Binder mutations against a Rap1a immunity protein domain

The target is the Rap1a immunity protein domain-containing protein from Afipia sp. Root123D2.

Target sequence: MPFIHREMVMNFKTTLSAALFVVFTTPAFAGFFDGNELHKKCSPDFREFALGYMAGITDKSIIDHSAFYAAWQATVDTNATTEARNKLQRNMSRASLAMGKFCMPDSVRLSQVLDVFCKYVSNNPESRHLNGAELFSKAMRAAWPCPVIE

Starting minibinder sequence: MVLDLNPEQEKKLEKAEKIAEKIEKILPGAKFPFMTYAPIALAKEDGVDLGQNNPSMEDIEEWFDEMSDGLIEQNPKIKKYAEEIRKVMFG

This is the structural model for those sequences.
Amino acid sequence: MPFIHREMVMNFKTTLSAALFVVFTTPAFAGFFDGNELHKKCSPDFREFALGYMAGITDKSIIDHSAFYAAWQATVDTNATTEARNKLQRNMSRASLAMGKFCMPDSVRLSQVLDVFCKYVSNNPESRHLNGAELFSKAMRAAWPCPVIE
Amino acid sequence: MVLDLNPEQEKKLEKAEKIAEKIEKILPGAKFPFMTYAPIALAKEDGVDLGQNNPSMEDIEEWFDEMSDGLIEQNPKIKKYAEEIRKVMFG
């Protein structure tokens, strides 16, 4: 899950930072749904809701991965050597994994995403108290890990 | 990754951000890689499983140093501030 609101506030002018700092010091919101609630939505009666949830969080995760890559690539000097670029690329790859990146194949359809998620939540009852986004990230990484760049 | 920061951790993040803003003015774009490591280090400090390969704090420090050295090579004027962020986050 990105910390974009803090980053966006930090990119604004100093005067706005003071005002926005007050706004962003409120307690963190843990999300609307935990694993217990989402587990209930894995039943056939709630399939349309569950598919909608999976579509939204999948699309957001994919956009966040792309935005992370673009922001990191913007730091590379246009005159950088191949070795310097490879070093930053390797570092970016490691950091993205720590941030929750997963490597879902292009052929995966939404129903498969839901099946993977529901299997994970079913198989991991001890984790159902966690928020849905955290469980989603764990499920996707377990199903579709990324190659490790050394 | 979801973080529930305690007040000490919030102070670290704020201090790191202020230093990263100085880096950004010297080397545009460099704030993002430096600030990427702040929540990663805090999550590891809290024992969060960072998923695939679950790096140790020592791994994270090494990755930070590699990133920092690469950006210092692009513009040595950031070196002092890069060292300040390292001290804030890793001691």

All structures and outcomes here are computed predictions, and none has been confirmed by experiment.

Problem: Q74, in the binder's third helix, lies against target D77 and hydrogen bonds to the backbone of T75 and D77. What does Q74→H do?

Solution: The mutation is predicted to impair binding, so the starting design remains the current lead. Histidine touches target A80 and loses the backbone hydrogen bonds. Its ring probably cannot reach the places that the flexible glutamine amide can.

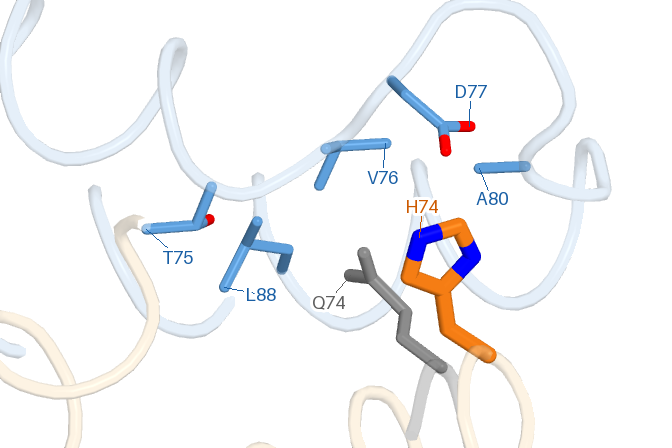
Binder Q74→H near target T75, D77 and A80, with the old side chain gray, the new one orange and target residues blue. Dashes in these pictures mark polar contacts in a single prediction; only those that persist from model to model count as bonds in the text.

Problem: Binder loop residue V2 only grazes target N131. How does V2→P compare with the current lead?

Solution: Predicted binding is about the same, and V2 stays. Proline has no lasting target contact. Around target N91, binder E66 gains a hydrogen bond, while Y37 loses its packing and W63 its backbone hydrogen bond. Position 2 seems to contribute little.

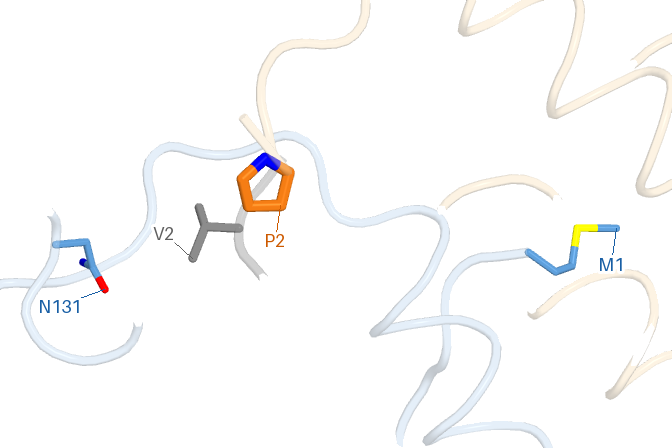
Binder V2→P with target M1 and N131.

Problem: D69, in the binder's third helix, makes no consistent contact with the target. What follows from D69→E?

Solution: This variant is predicted to bind better and becomes the current lead. E69 forms a salt bridge with target K87. Glutamate has the same charge as aspartate but is longer by a methylene group, which likely brings the lysine within reach.

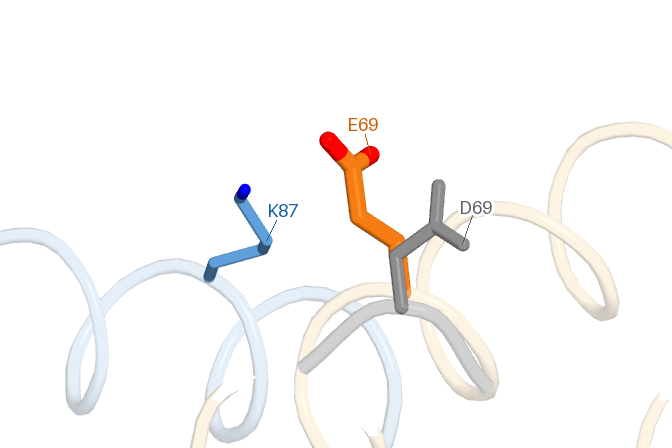
Binder D69→E with target K87.

Problem: A turn along the same helix, binder E73 also forms a salt bridge with target K87. How does E73→K fare?

Solution: Predicted binding is much weaker, and the mutation is dropped. The binder cannot be placed reliably, so its new contacts are unknown. A plausible cause is that reversing the charge turns attraction to target K87 into repulsion.

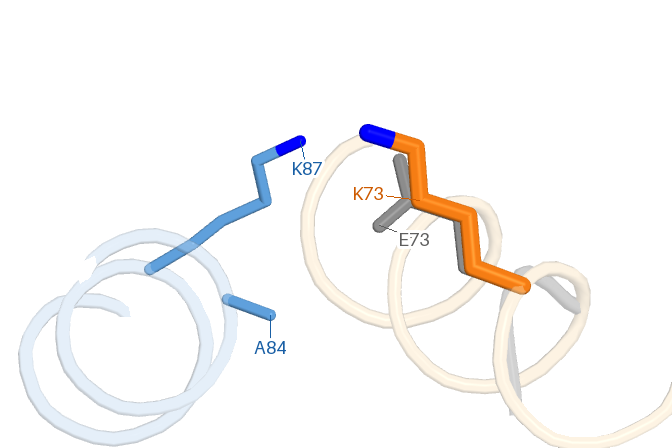
Binder E73→K, overlaid on the earlier design's pose, with target A84 and K87.

Problem: Binder D4 sits in a loop, with no lasting target contact. What is the effect of removing its charge through D4→N?

Solution: The mutation is predicted to improve binding and joins E69 in the current lead. N4 only brushes target T26 and P27. Elsewhere, binder Y37 gains contact with target W72 and a hydrogen bond to the N91 backbone, and binder E66 also bonds to N91. Binder M1 leaves target M99, and the binder's W63 backbone loses its bond to N91. The benefit may be indirect, since the light contacts of N4 explain little.

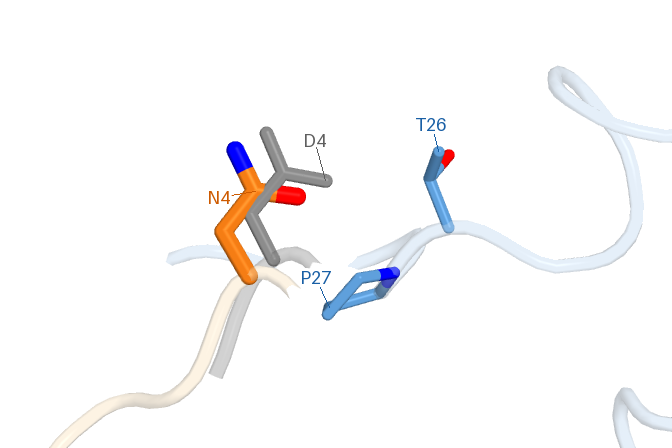
Binder D4→N, with the old binder overlaid on the new pose, near target T26 and P27.

Problem: Binder loop residue Q52 rests against target L97 and P145 and hydrogen bonds to the C146 backbone. What happens with Q52→F?

Solution: The variant is predicted to bind far worse, so Q52 stays. Phenylalanine meets target R94, L97 and V148, but the binder shifts. Its Y37 loses target W72 and the N91 backbone bond, and its L50 leaves target A98. Accommodating the bulky ring may pull the binder away from more useful contacts.

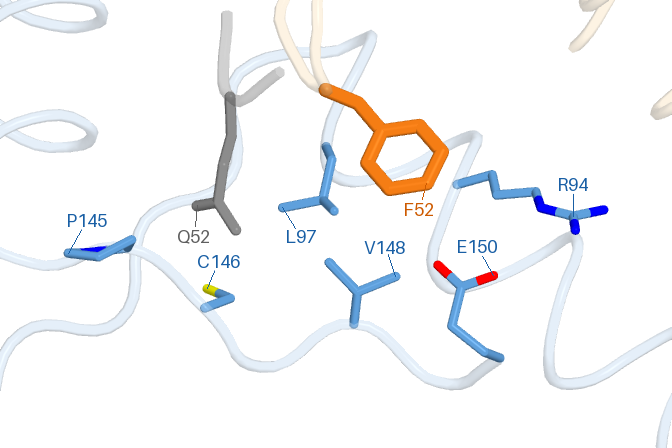
Binder Q52→F with target R94, L97, P145, C146 and V148.

Problem: E10, in the binder's first helix, has no regular partner on the target. What does shortening it through E10→D do?

Solution: It is predicted to impair binding greatly and is not kept. D10 has no regular partner either, yet the binder moves: its Y37 and M67 lose target W72, while its M1 regains target M99. Contacts at position 10 do not explain this. Aspartate favors helices less than glutamate does, so it might disturb the binder's own fold.

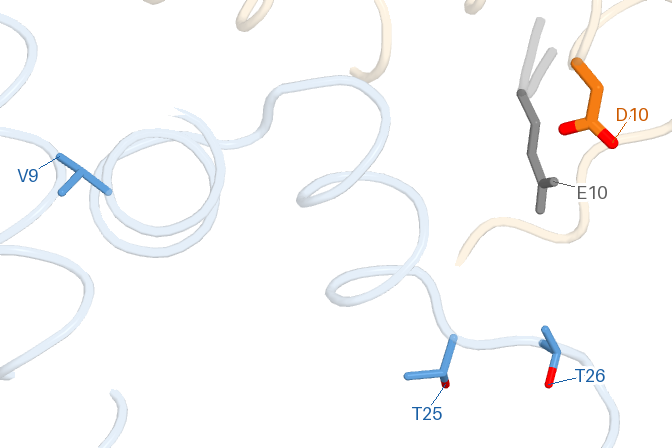
Binder E10→D with target V9, T25 and T26.

Problem: This trial returns to binder Q52, which touches target L97 and P145 and bonds to the C146 backbone. How does Q52→E compare?

Solution: Predicted binding is essentially unchanged, and the current lead keeps Q52. The binder repositions, and E52 only skims target R141 and P145. Because glutamate gives up the C146 bond at little cost, the earlier phenylalanine penalty more likely arose from bulk than from losing that bond.

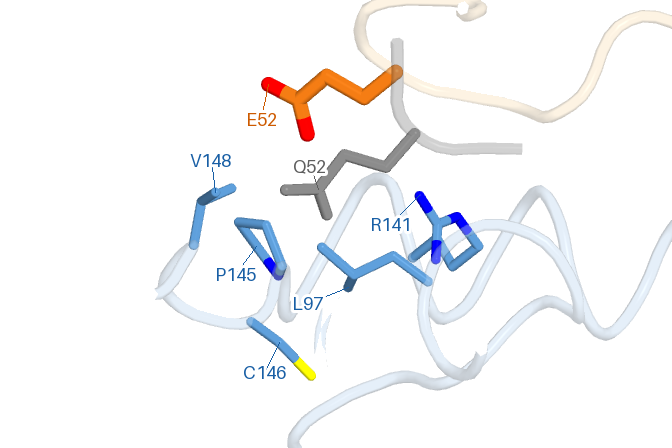
Binder Q52→E with target L97, R141, P145 and C146.

Problem: E66, in the binder's third helix, lies against target K87, forms salt bridges with R90 and R94, and hydrogen bonds to N91. What comes of E66→V?

Solution: Predicted binding is far weaker, and E66 is retained. No dependable arrangement of the complex emerges. Valine is short and uncharged, so it presumably leaves this positive target patch without a central partner.

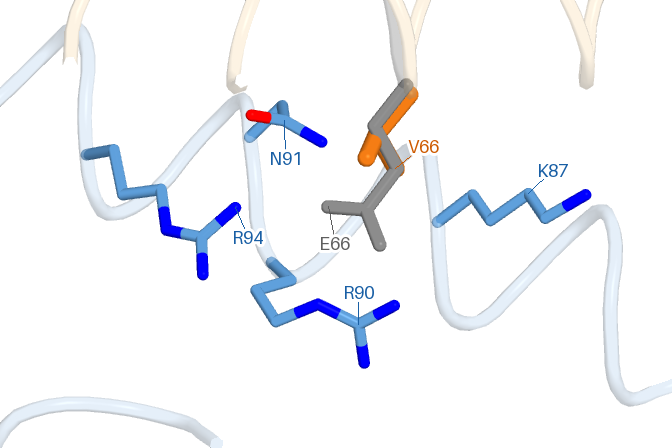
Binder E66→V, overlaid on the earlier design's pose, with target K87, R90, N91 and R94.

Problem: F32, in the binder's second helix, sits against target F68, A71 and W72. What does F32→E do?

Solution: This variant is predicted to bind much worse and is discarded. Glutamate keeps only the contact with target A71. The binder shifts, its Y37 losing target A95 and the N91 backbone bond, and its E73 losing target A84. A charged group is probably a poor substitute for a ring on this nonpolar, aromatic surface.

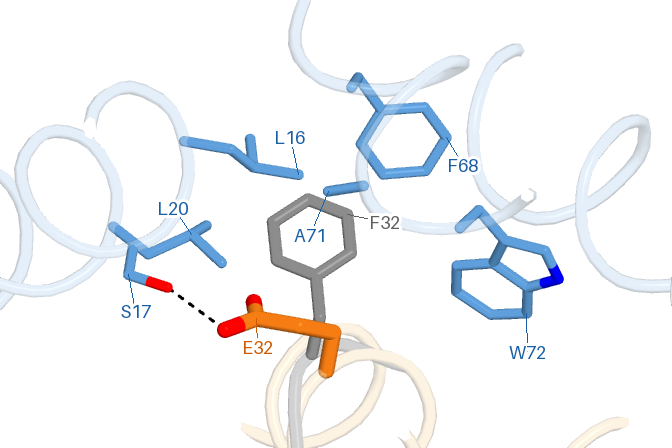
Binder F32→E with target F68, A71 and W72.

Problem: W63, in the binder's third helix, lies against target R94. How does W63→K fare?

Solution: The mutation is predicted to impair binding severely, so W63 stays. The variant's placement is too uncertain to assign contacts. Tryptophan offers arginine a broad, electron-rich face, whereas lysine likely removes that support and sets like charges side by side.

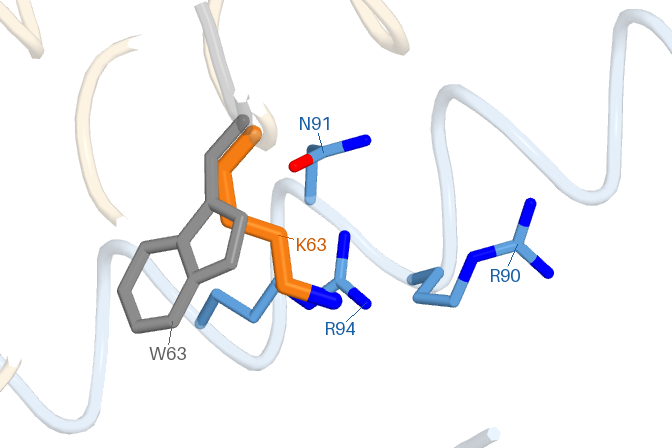
Binder W63→K, overlaid on the earlier design's pose, with target R90, N91 and R94.

Problem: Binder M67, in the same helix, touches target W72 and N91. What is the result of M67→V?

Solution: The variant is predicted to bind about as well as the current lead, which keeps M67. Valine reaches the same target residues as the binder adjusts its position. Binder Y37 gains a hydrogen bond to the target A95 backbone, while binder E66 loses contact with target K87. A smaller nonpolar side chain appears sufficient here.

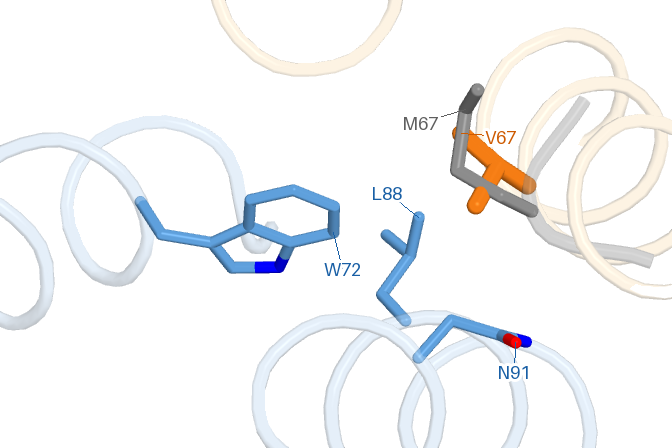
Binder M67→V with target W72, L88 and N91.

Problem: P33, in the binder's second helix, rests against target W72 and T75. What follows from P33→D?

Solution: Predicted binding is much weaker, and the mutation is set aside. There is no trustworthy placement from which to read contacts. Aspartate may be costly to bury against target W72, and removing proline could also alter the local backbone shape.

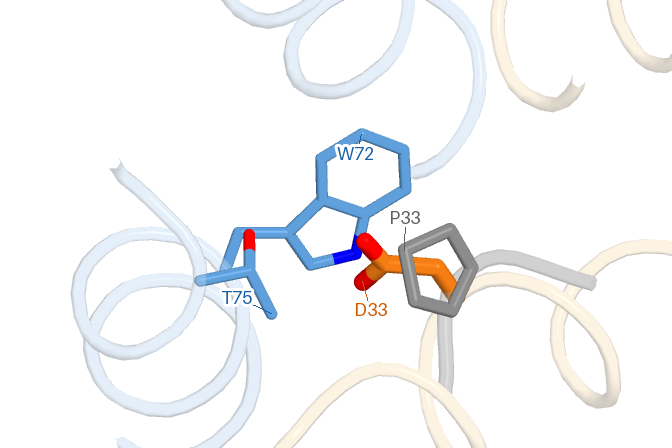
Binder P33→D, overlaid on the earlier design's pose, with target W72 and T75.

Problem: Binder E69 forms a salt bridge with target K87 in the current lead. What does E69→R do?

Solution: The variant is predicted to bind worse, so E69 remains. Arginine finds no stable target partner, and the binder moves. Its Y37 loses target W72, A95 and the N91 backbone bond, although its M1 regains target M99 and its W63 backbone bonds to N91 again. Together with the aspartate comparison, this suggests that position 69 benefits from both negative charge and reach.

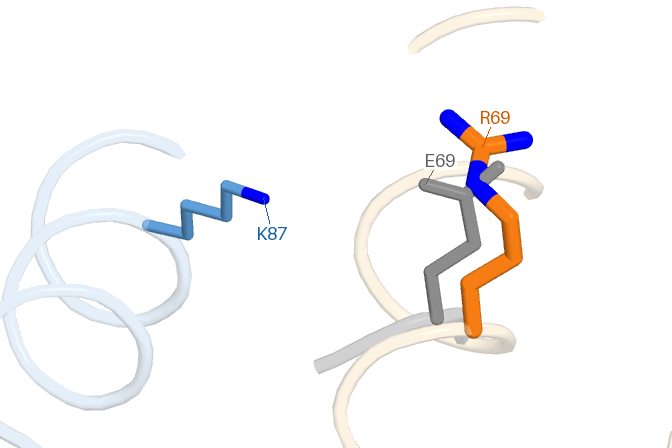
Binder E69→R with target K87.

Problem: Binder loop residue L50 touches target A98. How does L50→I compare?

Solution: Predicted binding hardly changes, and L50 is retained. Isoleucine makes the same contact with target A98, suggesting that this small nonpolar spot accepts either branching pattern.

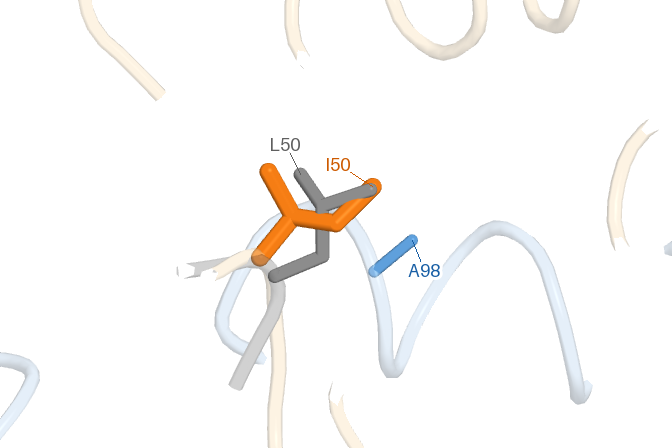
Binder L50→I with target A98.

Problem: Y37, in the binder's second helix, contacts target W72, N91 and A95, and hydrogen bonds to both the side chain and backbone of N91. What happens with Y37→W?

Solution: The mutation leaves predicted binding about level and is not carried forward. Tryptophan keeps a hydrogen bond to target N91 and lies against N91, R94 and A95. The binder's W63 backbone regains its N91 bond, while its E73 leaves target A84. The new contacts seem to offset the lost ones, including that with target W72.

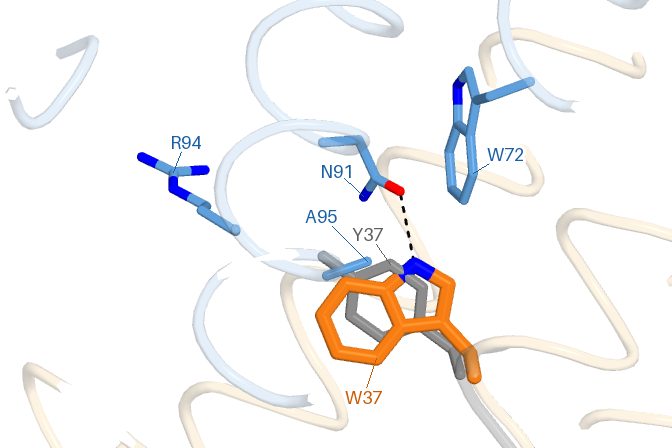
Binder Y37→W with target W72, N91, R94 and A95.

Problem: Binder loop residue N53 makes only glancing contact with target V148. What is the effect of N53→L?

Solution: Predicted binding is stronger, and this variant becomes the current lead. Leucine nestles against target R94, L97 and V148. Binder Y37 gains a hydrogen bond to the target A95 backbone and binder D49 a salt bridge with target R141, while binder I40 loses target M99. Leucine probably suits the nonpolar surface formed by target L97, V148 and the carbon chain of R94.

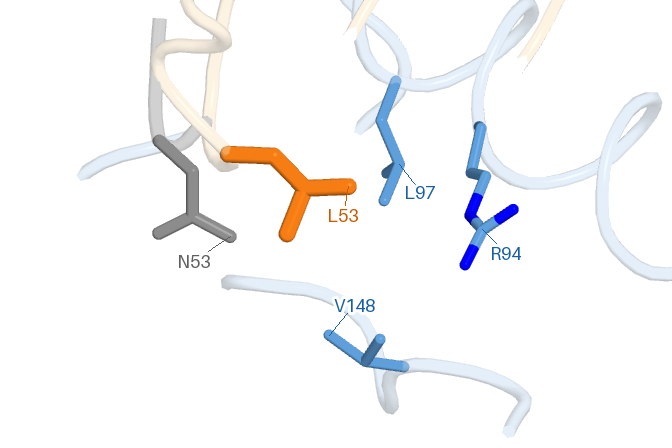
Binder N53→L with target R94, L97 and V148.

The best design overall combines D4→N, N53→L and D69→E. It is predicted to bind far better than the starting design, and its interface is modelled with confidence.

Final minibinder sequence: MVLNLNPEQEKKLEKAEKIAEKIEKILPGAKFPFMTYAPIALAKEDGVDLGQLNPSMEDIEEWFDEMSEGLIEQNPKIKKYAEEIRKVMFG

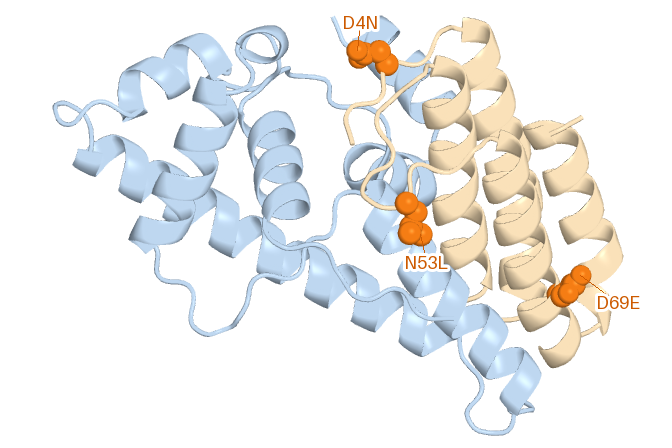
The whole final complex, with the target pale blue, the binder pale orange and the side chains that differ from the start as orange spheres.

The predictions favor a binder whose third helix presents acidic side chains to target K87, R90 and R94. Binder E66 pairs with the arginines, E69 reaches the lysine, and W63 supplies an aromatic face for R94. Glutamate is also preferred to lysine at binder position 73, although in the final design it contacts target T81 and A84. Beside it, glutamine at 74 suits the target backbone at T75 and D77.

On the target's nonpolar surfaces, the predictions favor binder F32 and P33 around target W72, a large aromatic that can hydrogen bond at position 37 facing target N91, and leucine at position 53 facing target L97 and V148. Binder positions 50 and 67 tolerate the nonpolar alternatives tried.

They argue against positive charge at binder positions 63, 69 and 73, acids at 32 and 33, valine at 66, histidine at 74 and a bulky ring at 52. Positions with little direct contact also deserve care: asparagine is favored over aspartate at 4, and glutamate over aspartate at 10, for reasons their own contacts leave unexplained.